# Varying an antibody Fv against an Immunity protein 40 domain

The target is an Immunity protein 40 domain-containing protein from the Rhizobium/Agrobacterium group.

Target sequence: MQIIWSDKADRILAVGVWLGPERSNWALTKEQVLNAIGELRDADIVILGGDVLSGPDKCFRDTYANWYFEPSTSCIDSDAVLASALKASSYVRNYPDDDAYFVIVTSDA

Starting Fv: VH: QVQLQESGPGLVKPSQTLSLTCSFSGFSLTLSEYKEGWIRQPSGKGLEWLAYIDWDDDKYYNPSLKSRLTISKDTSKNQVSLKITSVTAADTAVYFCAQHGGPKRAYWGQGTLVTVSS VL: DIQMTQSTSSLSASVGDRVTITCRASQRISNRLAWYQQKPGKAVKLLIYYAKFLRSGVPSRFSGSGSGTDYTLTISSLQQEDFATYFCQQDYNGPMTFGQGTKLEIK

Here is the predicted structure of the unmutated complex.
């Protein structure tokens, strides 16, 4: 298994559906991604944003919906980790389609 | 299937106002966080960002050009517009619109040439 | 604003050569750096996102590396179609700013 983001981030995100080498990421259900956001926060990993896909599974389609975290300083710190997790979880909780899948983008190790 | 199309005058006389419009298609989601903006490239030169609007409707302008630039967005038409006042020959360039929703989601138009000439 | 600097404006190489193009940010950008290819008369093409990931459809001879403020684009075996200008761009904070470009010319 090749590292996509980091050993920690990849283990957390791998609970989702692998999207293949061309996308090099995982699609997570709403429940999976809310849990993963918490685990990423606890691992001090900033969530830079995410994308939303619609199913059915195995035939994911891009909805072009997304969210985007922009750090306020040049240095990543614990405030950025917390803020990025809060934005991500708020976006996911408010997303209207409960059957959507979410694709996370993290900072590197 | 995101598409961006620039629309502009082609030719503008010096001292006039250059007006550009970018139309976006391929989605109409209110659930997207994109920066939309304008970049230009004079012939044989590098890319110069001009202005952008973020998803919170905050506007940012290149400081060297700020006094001459106005960016606006019309979400009902899926359009972003740029005005450049008091143009000179130095404003002759290919003008690109772009939409960025993070590094992976970067979309550019094909560009429109604007020539400033008497 | 975050300034992006490409120290080399023009670079000559032969087909088959390994080529590196460098880019420096005026502050740390957390790998929020993209590499673009521009050919005359063609749309700007995204090659690399998040400093190191290939966009789908980009040949594997392209790779990105770096962290913090210093980033590189590498073409492992230069091909005829790789004649172009290459730009780095940051998407970390504030305006999306660009390097001035590096024109790759084949000898």
């Amino acid at each position: 298994m090749q590292i996509i983001w980091s050993d920690k981030a990849d283990r957390i995100l791998a609970v989702g559906v692998w999207l293949g080498p061309e996308r090099s990421n995982w699609a997570l259900t709403k429940e999976q991604v809310l849990n993963a956001i918490g685990e990423l926060r606890d691992a001090d990993i900033v969530i830079l944003g995410g994308d939303v896909l619609s199913g059915p599974d195995k035939c994911f389609r891009d909805t072009y919906a997304n969210w985007y975290f922009e750090p306020s300083t040049s240095c990543i710190d614990s405030d950025a980790v917390l803020a990025s997790a809060l934005k991500a979880s708020s976006y996911v909780r408010n997303y209207p389609d409960d059957d959507a899948y979410f694709v996370i983008v993290t900072s590197d190790a | 299937q995101v598409q961006l199309q620039e629309s502009g005058p082609g030719l503008v006389k010096p001292s006039q106002t250059l007006s550009l419009t970018c139309s976006f298609s391929g989605f109409s989601l209110t659930l997207s966080e994109y920066k939309e903006g304008w970049i230009r490239q004079p012939s044989g030169k590098g890319l110069e960002w001009l202005a952008y609007i973020d998803w919170d409707d905050d506007k940012y302008y290149n400081p060297s050009l700020k006094s001459r630039l106005t960016i606006s967005k019309d979400t009902s038409k899926n359009q972003v517009s740029l005005k450049i006042t008091s143009v000179t020959a130095a404003d002759t360039a290919v003008y690109f619109c772009a939409q960025h929703g993070g590094p992976k989601r970067a979309y550019w138009g094909q560009g429109t040439l604007v020539t400033v000439s008497s | 604003d975050i300034q992006m600097t490409q120290s080399t404006s023009s670079l000559s190489a032969s087909v088959g050569d390994r080529v590196t193009i460098t880019c420096r940010a005026s502050q740390r950008i957390s790998n929020r750096l993209a590499w673009y290819q521009q050919k005359p008369g063609k749309a700007v093409k995204l090659l690399i996102y998040y400093a190191k990931f290939l966009r789908s459809g980009v040949p594997s001879r392209f790779s990105g590396s770096g962290s913090g403020t210093d980033y590189t684009l590498t073409i492992s075996s230069l091909q005829q179609e790789d004649f172009a200008t290459y730009f780095c761009q940051q998407d970390y904070n504030g305006p999306m700013t660009f390097g001035q470009g590096t024109k790759l010319e084949i000898k």

The prefixes H: and L: mark the binder's heavy and light chains, and unprefixed residues belong to the target. Numbering is sequential along each chain. Every structure and outcome described here is computed, not measured.

The site centers on a target strand running from Asn66 to Phe69. CDR-H1 lies along it and forms salt bridges with Glu70 and the helix residue Lys87. CDR-H3 reaches the acidic Asp51 and Asp62, while the light chain covers the nonpolar Trp5, Leu48 and Val105. Each round modifies the incumbent, the best design so far.

## Round 1: H:Ser32 to Ala, H:Gly102 to Phe and L:Phe53 to Arg

H:Ser32 hydrogen-bonds to the Tyr64 backbone, H:Gly102 grazes Tyr68, and L:Phe53, in CDR-L2, rests against Ile4 and Trp5. Provided all three changes are present, the predicted hold on the target tightens, and this variant becomes the incumbent.

H:Ala32 makes only glancing contact, but H:Phe102 lies against Leu48, Tyr68 and Glu70. L:Arg53 stays against Trp5, bonds to the Ile4 backbone and pairs with Asp108. Added burial and charge pairing may both help, though no single change can be credited.

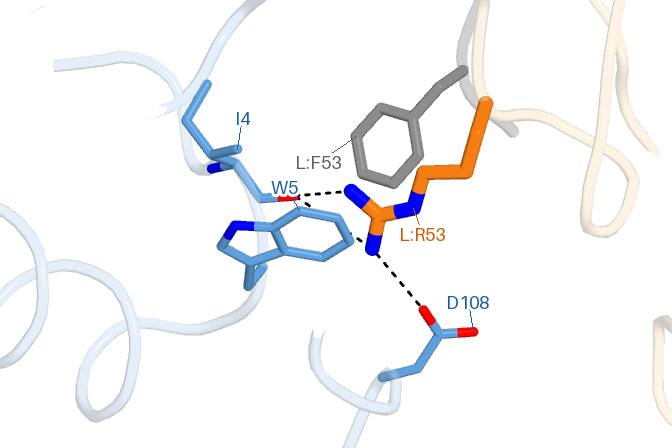
L:Phe53 to Arg beside Ile4, Trp5 and Asp108, with the old side chain gray, the new one orange and target residues blue. Here and below, any dashes link polar atoms that lie close in one sampled model; the discussion ignores those that don't recur across predictions.

## Round 2: H:Trp55 to Tyr

H:Trp55, in CDR-H2, leans on Tyr68. With tyrosine in place, the modelled binder plausibly binds better, and the change is kept.

The smaller ring still meets Tyr68 and adds a hydrogen bond to Lys87, the likely source of the gain.

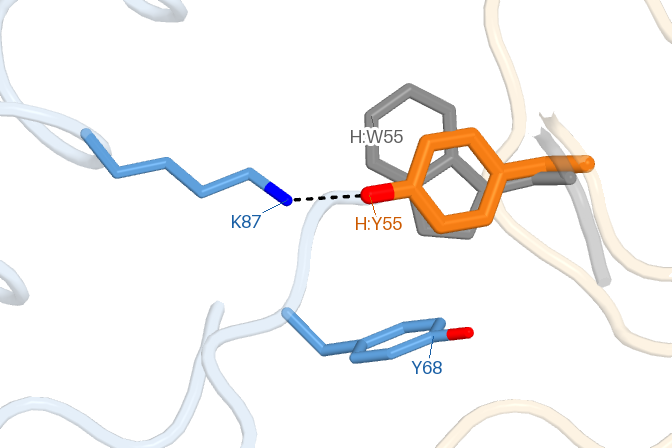
H:Trp55 to Tyr, with Tyr68 and Lys87.

## Round 3: H:Ala32 to Ser

H:Ala32, in CDR-H1, only brushes Tyr64, Ala65 and Asn66. Grafting serine back onto the incumbent greatly loosens its predicted grip, so alanine stays.

The variant cannot be placed reliably on the target, leaving no contacts to explain so large an effect from one hydroxyl.

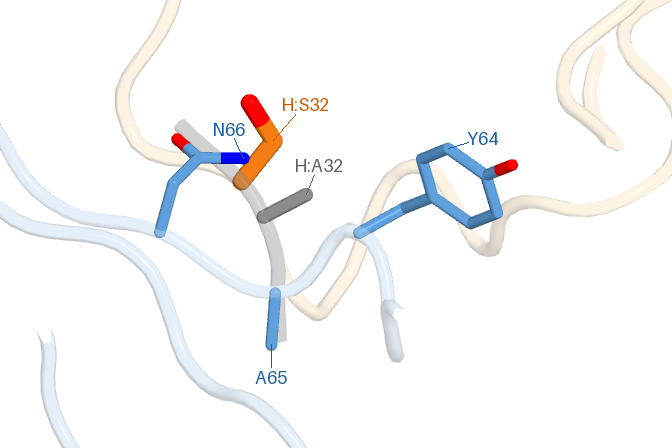
H:Ala32 to Ser, with Tyr64, Ala65 and Asn66.

## Round 4: H:Pro103 to Tyr

H:Pro103, in CDR-H3, sits against Leu48 and Val105. Once tyrosine is present, the computed hold loosens, and proline is retained.

Tyrosine touches Gly49, Tyr68 and Val105, but H:Leu31, H:Phe102 and H:Lys104 lose contact with Tyr95, Phe69 and Val105, respectively. Replacing a compact, rigid residue with a bulky one probably shifts the surrounding loops.

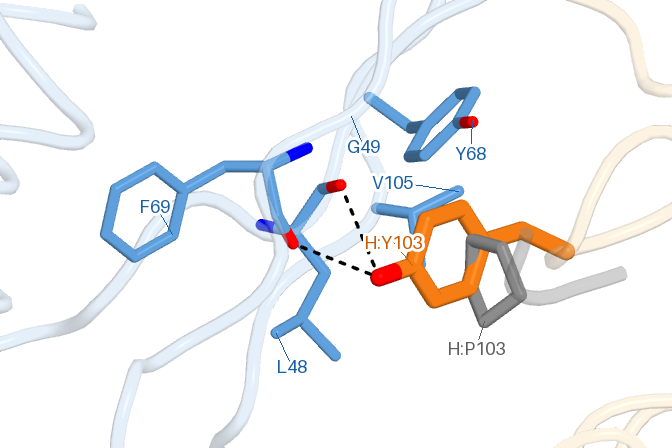
H:Pro103 to Tyr, with Leu48, Gly49, Tyr68 and Val105.

## Round 5: H:Arg105 to Lys

H:Arg105, in CDR-H3, forms salt bridges with Asp51 and Asp62. With lysine in place, the binder is expected to bind far worse, and the incumbent stands.

No dependable bound arrangement emerges. Since lysine keeps the charge, the broad hydrogen-bonding guanidinium group of arginine may be what suits this site.

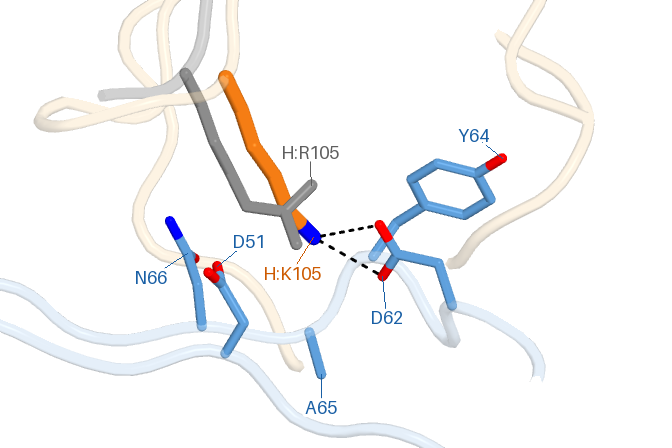
H:Arg105 to Lys, with Asp51, Asp62, Tyr64 and Asn66.

## Round 6: H:Glu33 to Tyr

H:Glu33, in CDR-H1, hydrogen-bonds to Asn66 and the Tyr68 backbone, lies against Trp67 and Tyr68, and pairs with Lys87. Putting tyrosine here sharply weakens the predicted grip, and the change is dropped.

The model cannot settle on a complex. Tyrosine has no negative charge to offer Lys87 and presumably cannot reproduce the carboxylate's hydrogen bonding.

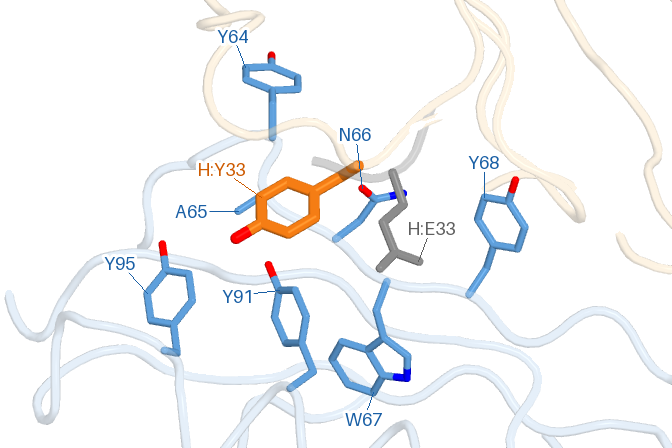
H:Glu33 to Tyr, laid onto the earlier design's pose near Asn66, Trp67 and Tyr68.

## Round 7: H:Glu36 to Leu

H:Glu36, at the end of CDR-H1, has no lasting contact with the target. Provided leucine is present, the predicted hold tightens greatly, and the change joins the incumbent.

Leucine makes no steady contact either. Elsewhere, H:Glu33 regains a backbone-to-backbone bond with Asn66 that was lost in round 2, H:Arg105 settles against Asn66, and H:Phe27 leaves Tyr64. The effect appears indirect: a nonpolar residue may fit better within the Fv and so support the binding loops.

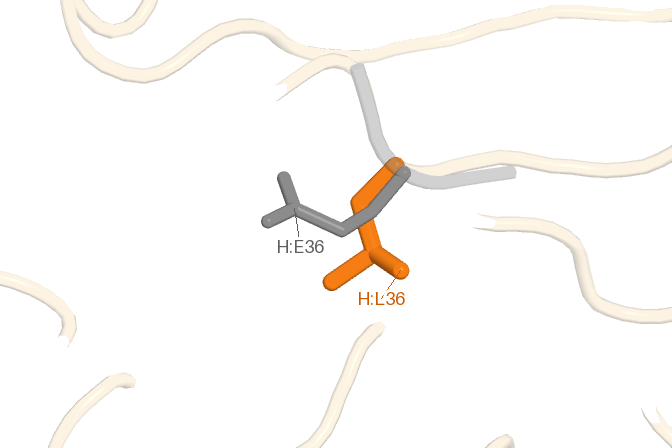
H:Glu36 to Leu, with no target residue near enough to draw.

## Round 8: H:Ala32 to Ser

H:Ala32 still skims Tyr64, Ala65 and Asn66, now in an incumbent carrying H:Leu36. With serine in place, the modelled binder plausibly binds about the same, and alanine remains.

Serine bonds to the Tyr64 backbone, while H:Lys35 loses contact with Tyr68, perhaps an even trade. The contrast with round 3 suggests that H:Leu36 makes the loop more tolerant. A change's effect can depend on its background.

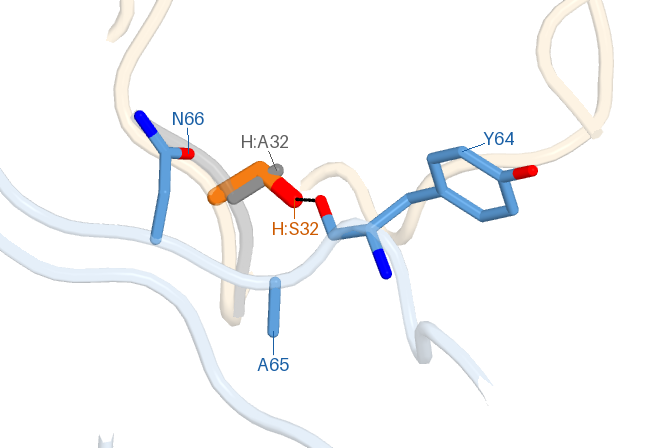
H:Ala32 to Ser beside Tyr64, Ala65 and Asn66.

## Round 9: H:Leu31 to Ser

H:Leu31, in CDR-H1, bonds through its backbone to Asn66 and Tyr91 and nestles against Tyr95 and Pro96. Grafting serine onto the incumbent severely loosens its computed grip, so leucine stays.

The variant's placement is uncertain. Serine could make the same backbone bonds, so leucine's nonpolar bulk probably holds that backbone in position.

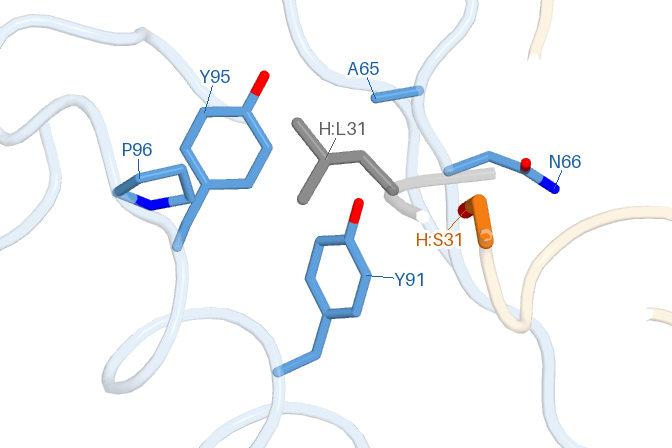
H:Leu31 to Ser, laid onto the earlier design's pose near Asn66, Tyr91, Tyr95 and Pro96.

## Round 10: H:Lys104 to Asp

H:Lys104, in CDR-H3, forms a salt bridge with Asp51 and touches Val105. When aspartate is present, the predicted hold becomes far weaker, and lysine is kept.

The new carboxylate lies close to Asp51, and H:Phe102 loses contact with Phe69, Glu70 and Pro71. Repulsion between like charges probably displaces the loop.

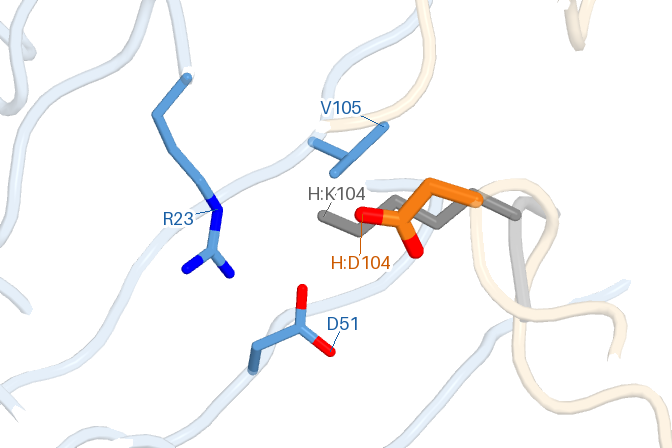
H:Lys104 to Asp, with Arg23, Asp51 and Val105.

## Round 11: L:Arg32 to Lys

L:Arg32, in CDR-L1, forms a salt bridge with Glu70. With lysine in place, the binder is predicted to bind worse, and arginine remains.

Lysine bonds to the Pro71 backbone instead, which apparently does not repay the lost charge pair.

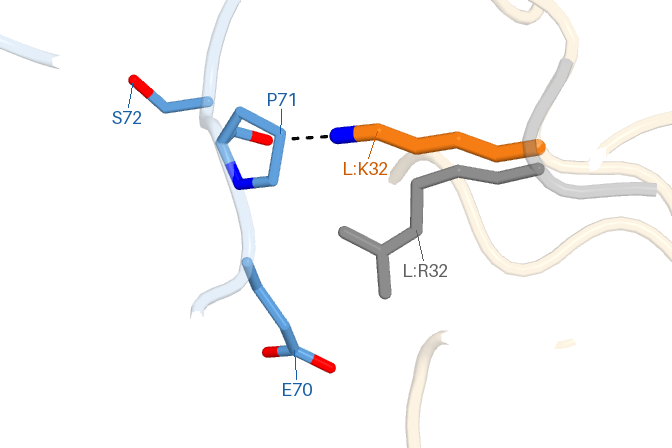
L:Arg32 to Lys, with Glu70, Pro71 and Ser72.

## Round 12: H:Tyr107 to Phe

H:Tyr107, in CDR-H3, makes faint contact with Tyr64. Swapping in phenylalanine leaves the predicted grip essentially unchanged, and the incumbent stands.

The ring now rests against Tyr64, but neither this contact nor the missing hydroxyl seems to matter much.

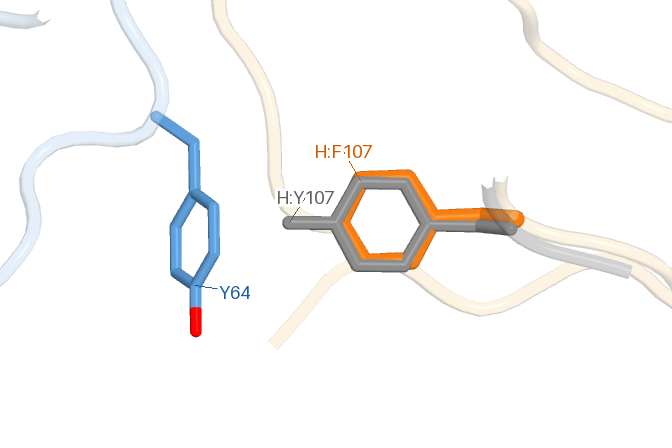
H:Tyr107 to Phe, with Tyr64.

## Round 13: H:Glu33 to Ser

H:Glu33 engages the strand from Asn66 to Tyr68 and pairs with Lys87. Provided serine is present, the computed hold loosens greatly, so glutamate stays.

No trustworthy complex is obtained. Small serine fares as poorly as large tyrosine, which points to the missing carboxylate and its reach more than to crowding.

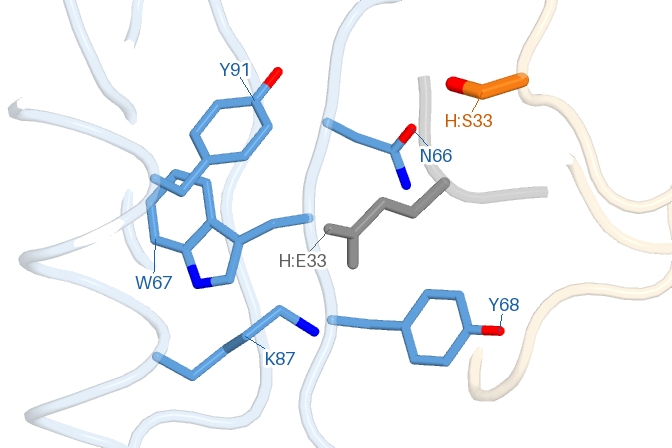
H:Glu33 to Ser, laid onto the earlier design's pose near Asn66, Trp67, Tyr68 and Lys87.

## Round 14: L:Tyr92 to Asn

L:Tyr92, in CDR-L3, lies against the loop residue Thr73. With asparagine in place, the modelled binder plausibly binds about as well, and the change is not adopted.

Asparagine makes no persistent contact, suggesting that the ring's touch on Thr73 contributes little.

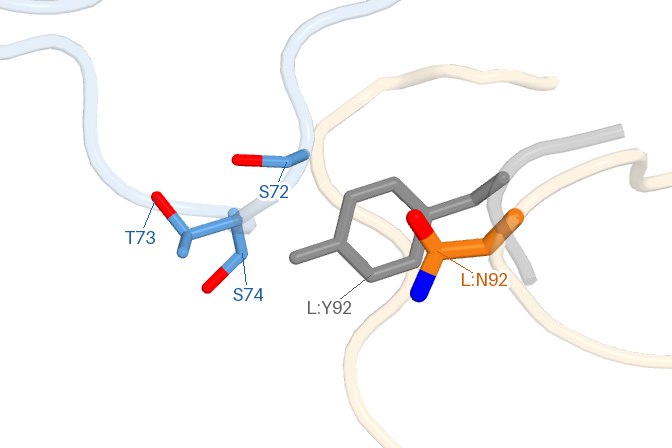
L:Tyr92 to Asn, with Ser72, Thr73 and Ser74.

## Round 15: H:Arg105 to Ser

H:Arg105 now pairs with Asp51 and leans on Asn66. Grafting serine onto the incumbent loosens its predicted grip, and arginine is retained.

Serine has no steady hold on the target, and H:Phe102 parts from Phe69, Glu70 and Pro71. Arginine thus seems to anchor the loop in a way neither replacement can. Lysine cost more, but it was tried without H:Leu36, so the two are not directly comparable.

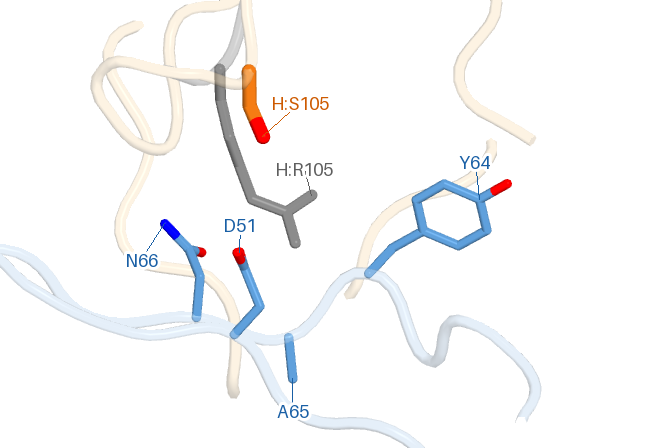
H:Arg105 to Ser, with Asp51, Tyr64, Ala65 and Asn66.

## The resulting design

The best design is the incumbent from round 7. It carries H:Ser32 to Ala, H:Glu36 to Leu, H:Trp55 to Tyr, H:Gly102 to Phe and L:Phe53 to Arg. It is predicted to bind far better than the start, and its interface is modelled with confidence.

Final Fv: VH: QVQLQESGPGLVKPSQTLSLTCSFSGFSLTLAEYKLGWIRQPSGKGLEWLAYIDYDDDKYYNPSLKSRLTISKDTSKNQVSLKITSVTAADTAVYFCAQHGFPKRAYWGQGTLVTVSS VL: DIQMTQSTSSLSASVGDRVTITCRASQRISNRLAWYQQKPGKAVKLLIYYAKRLRSGVPSRFSGSGSGTDYTLTISSLQQEDFATYFCQQDYNGPMTFGQGTKLEIK

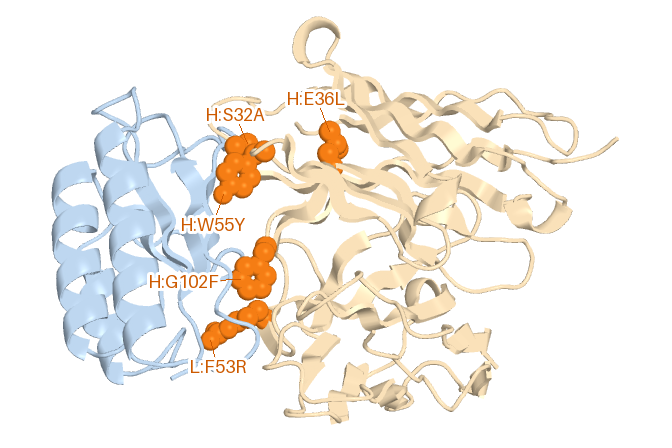
The whole final complex, with the target pale blue, the binder pale orange and side chains that differ from the start as orange spheres.

## What this target wants from a binder

The predictions favor a CDR-H1 that pairs its backbone with Asn66, with nonpolar H:Leu31 against Tyr95 and Pro96 and acidic H:Glu33 facing Lys87. Leucine is strongly preferred to glutamate at H:36, even without steady target contact. H:Tyr55 supplies a ring for Tyr68 and a hydroxyl for Lys87.

They also favor positive charge opposite the target's acids: H:Lys104 and H:Arg105 at Asp51, and L:Arg32 at Glu70. Compact H:Pro103 suits the surface at Leu48. H:Phe102 and L:Arg53 both engage the target, but their benefit is shown only jointly with H:Ala32. H:107 and L:92 tolerate the replacements tried.

The predictions argue against an acid near Asp51, a bulky ring at H:103, a small polar residue at H:31 and loss of the carboxylate at H:33. They also disfavor lysine at H:105 and L:32, where keeping the charge is not enough to replace arginine.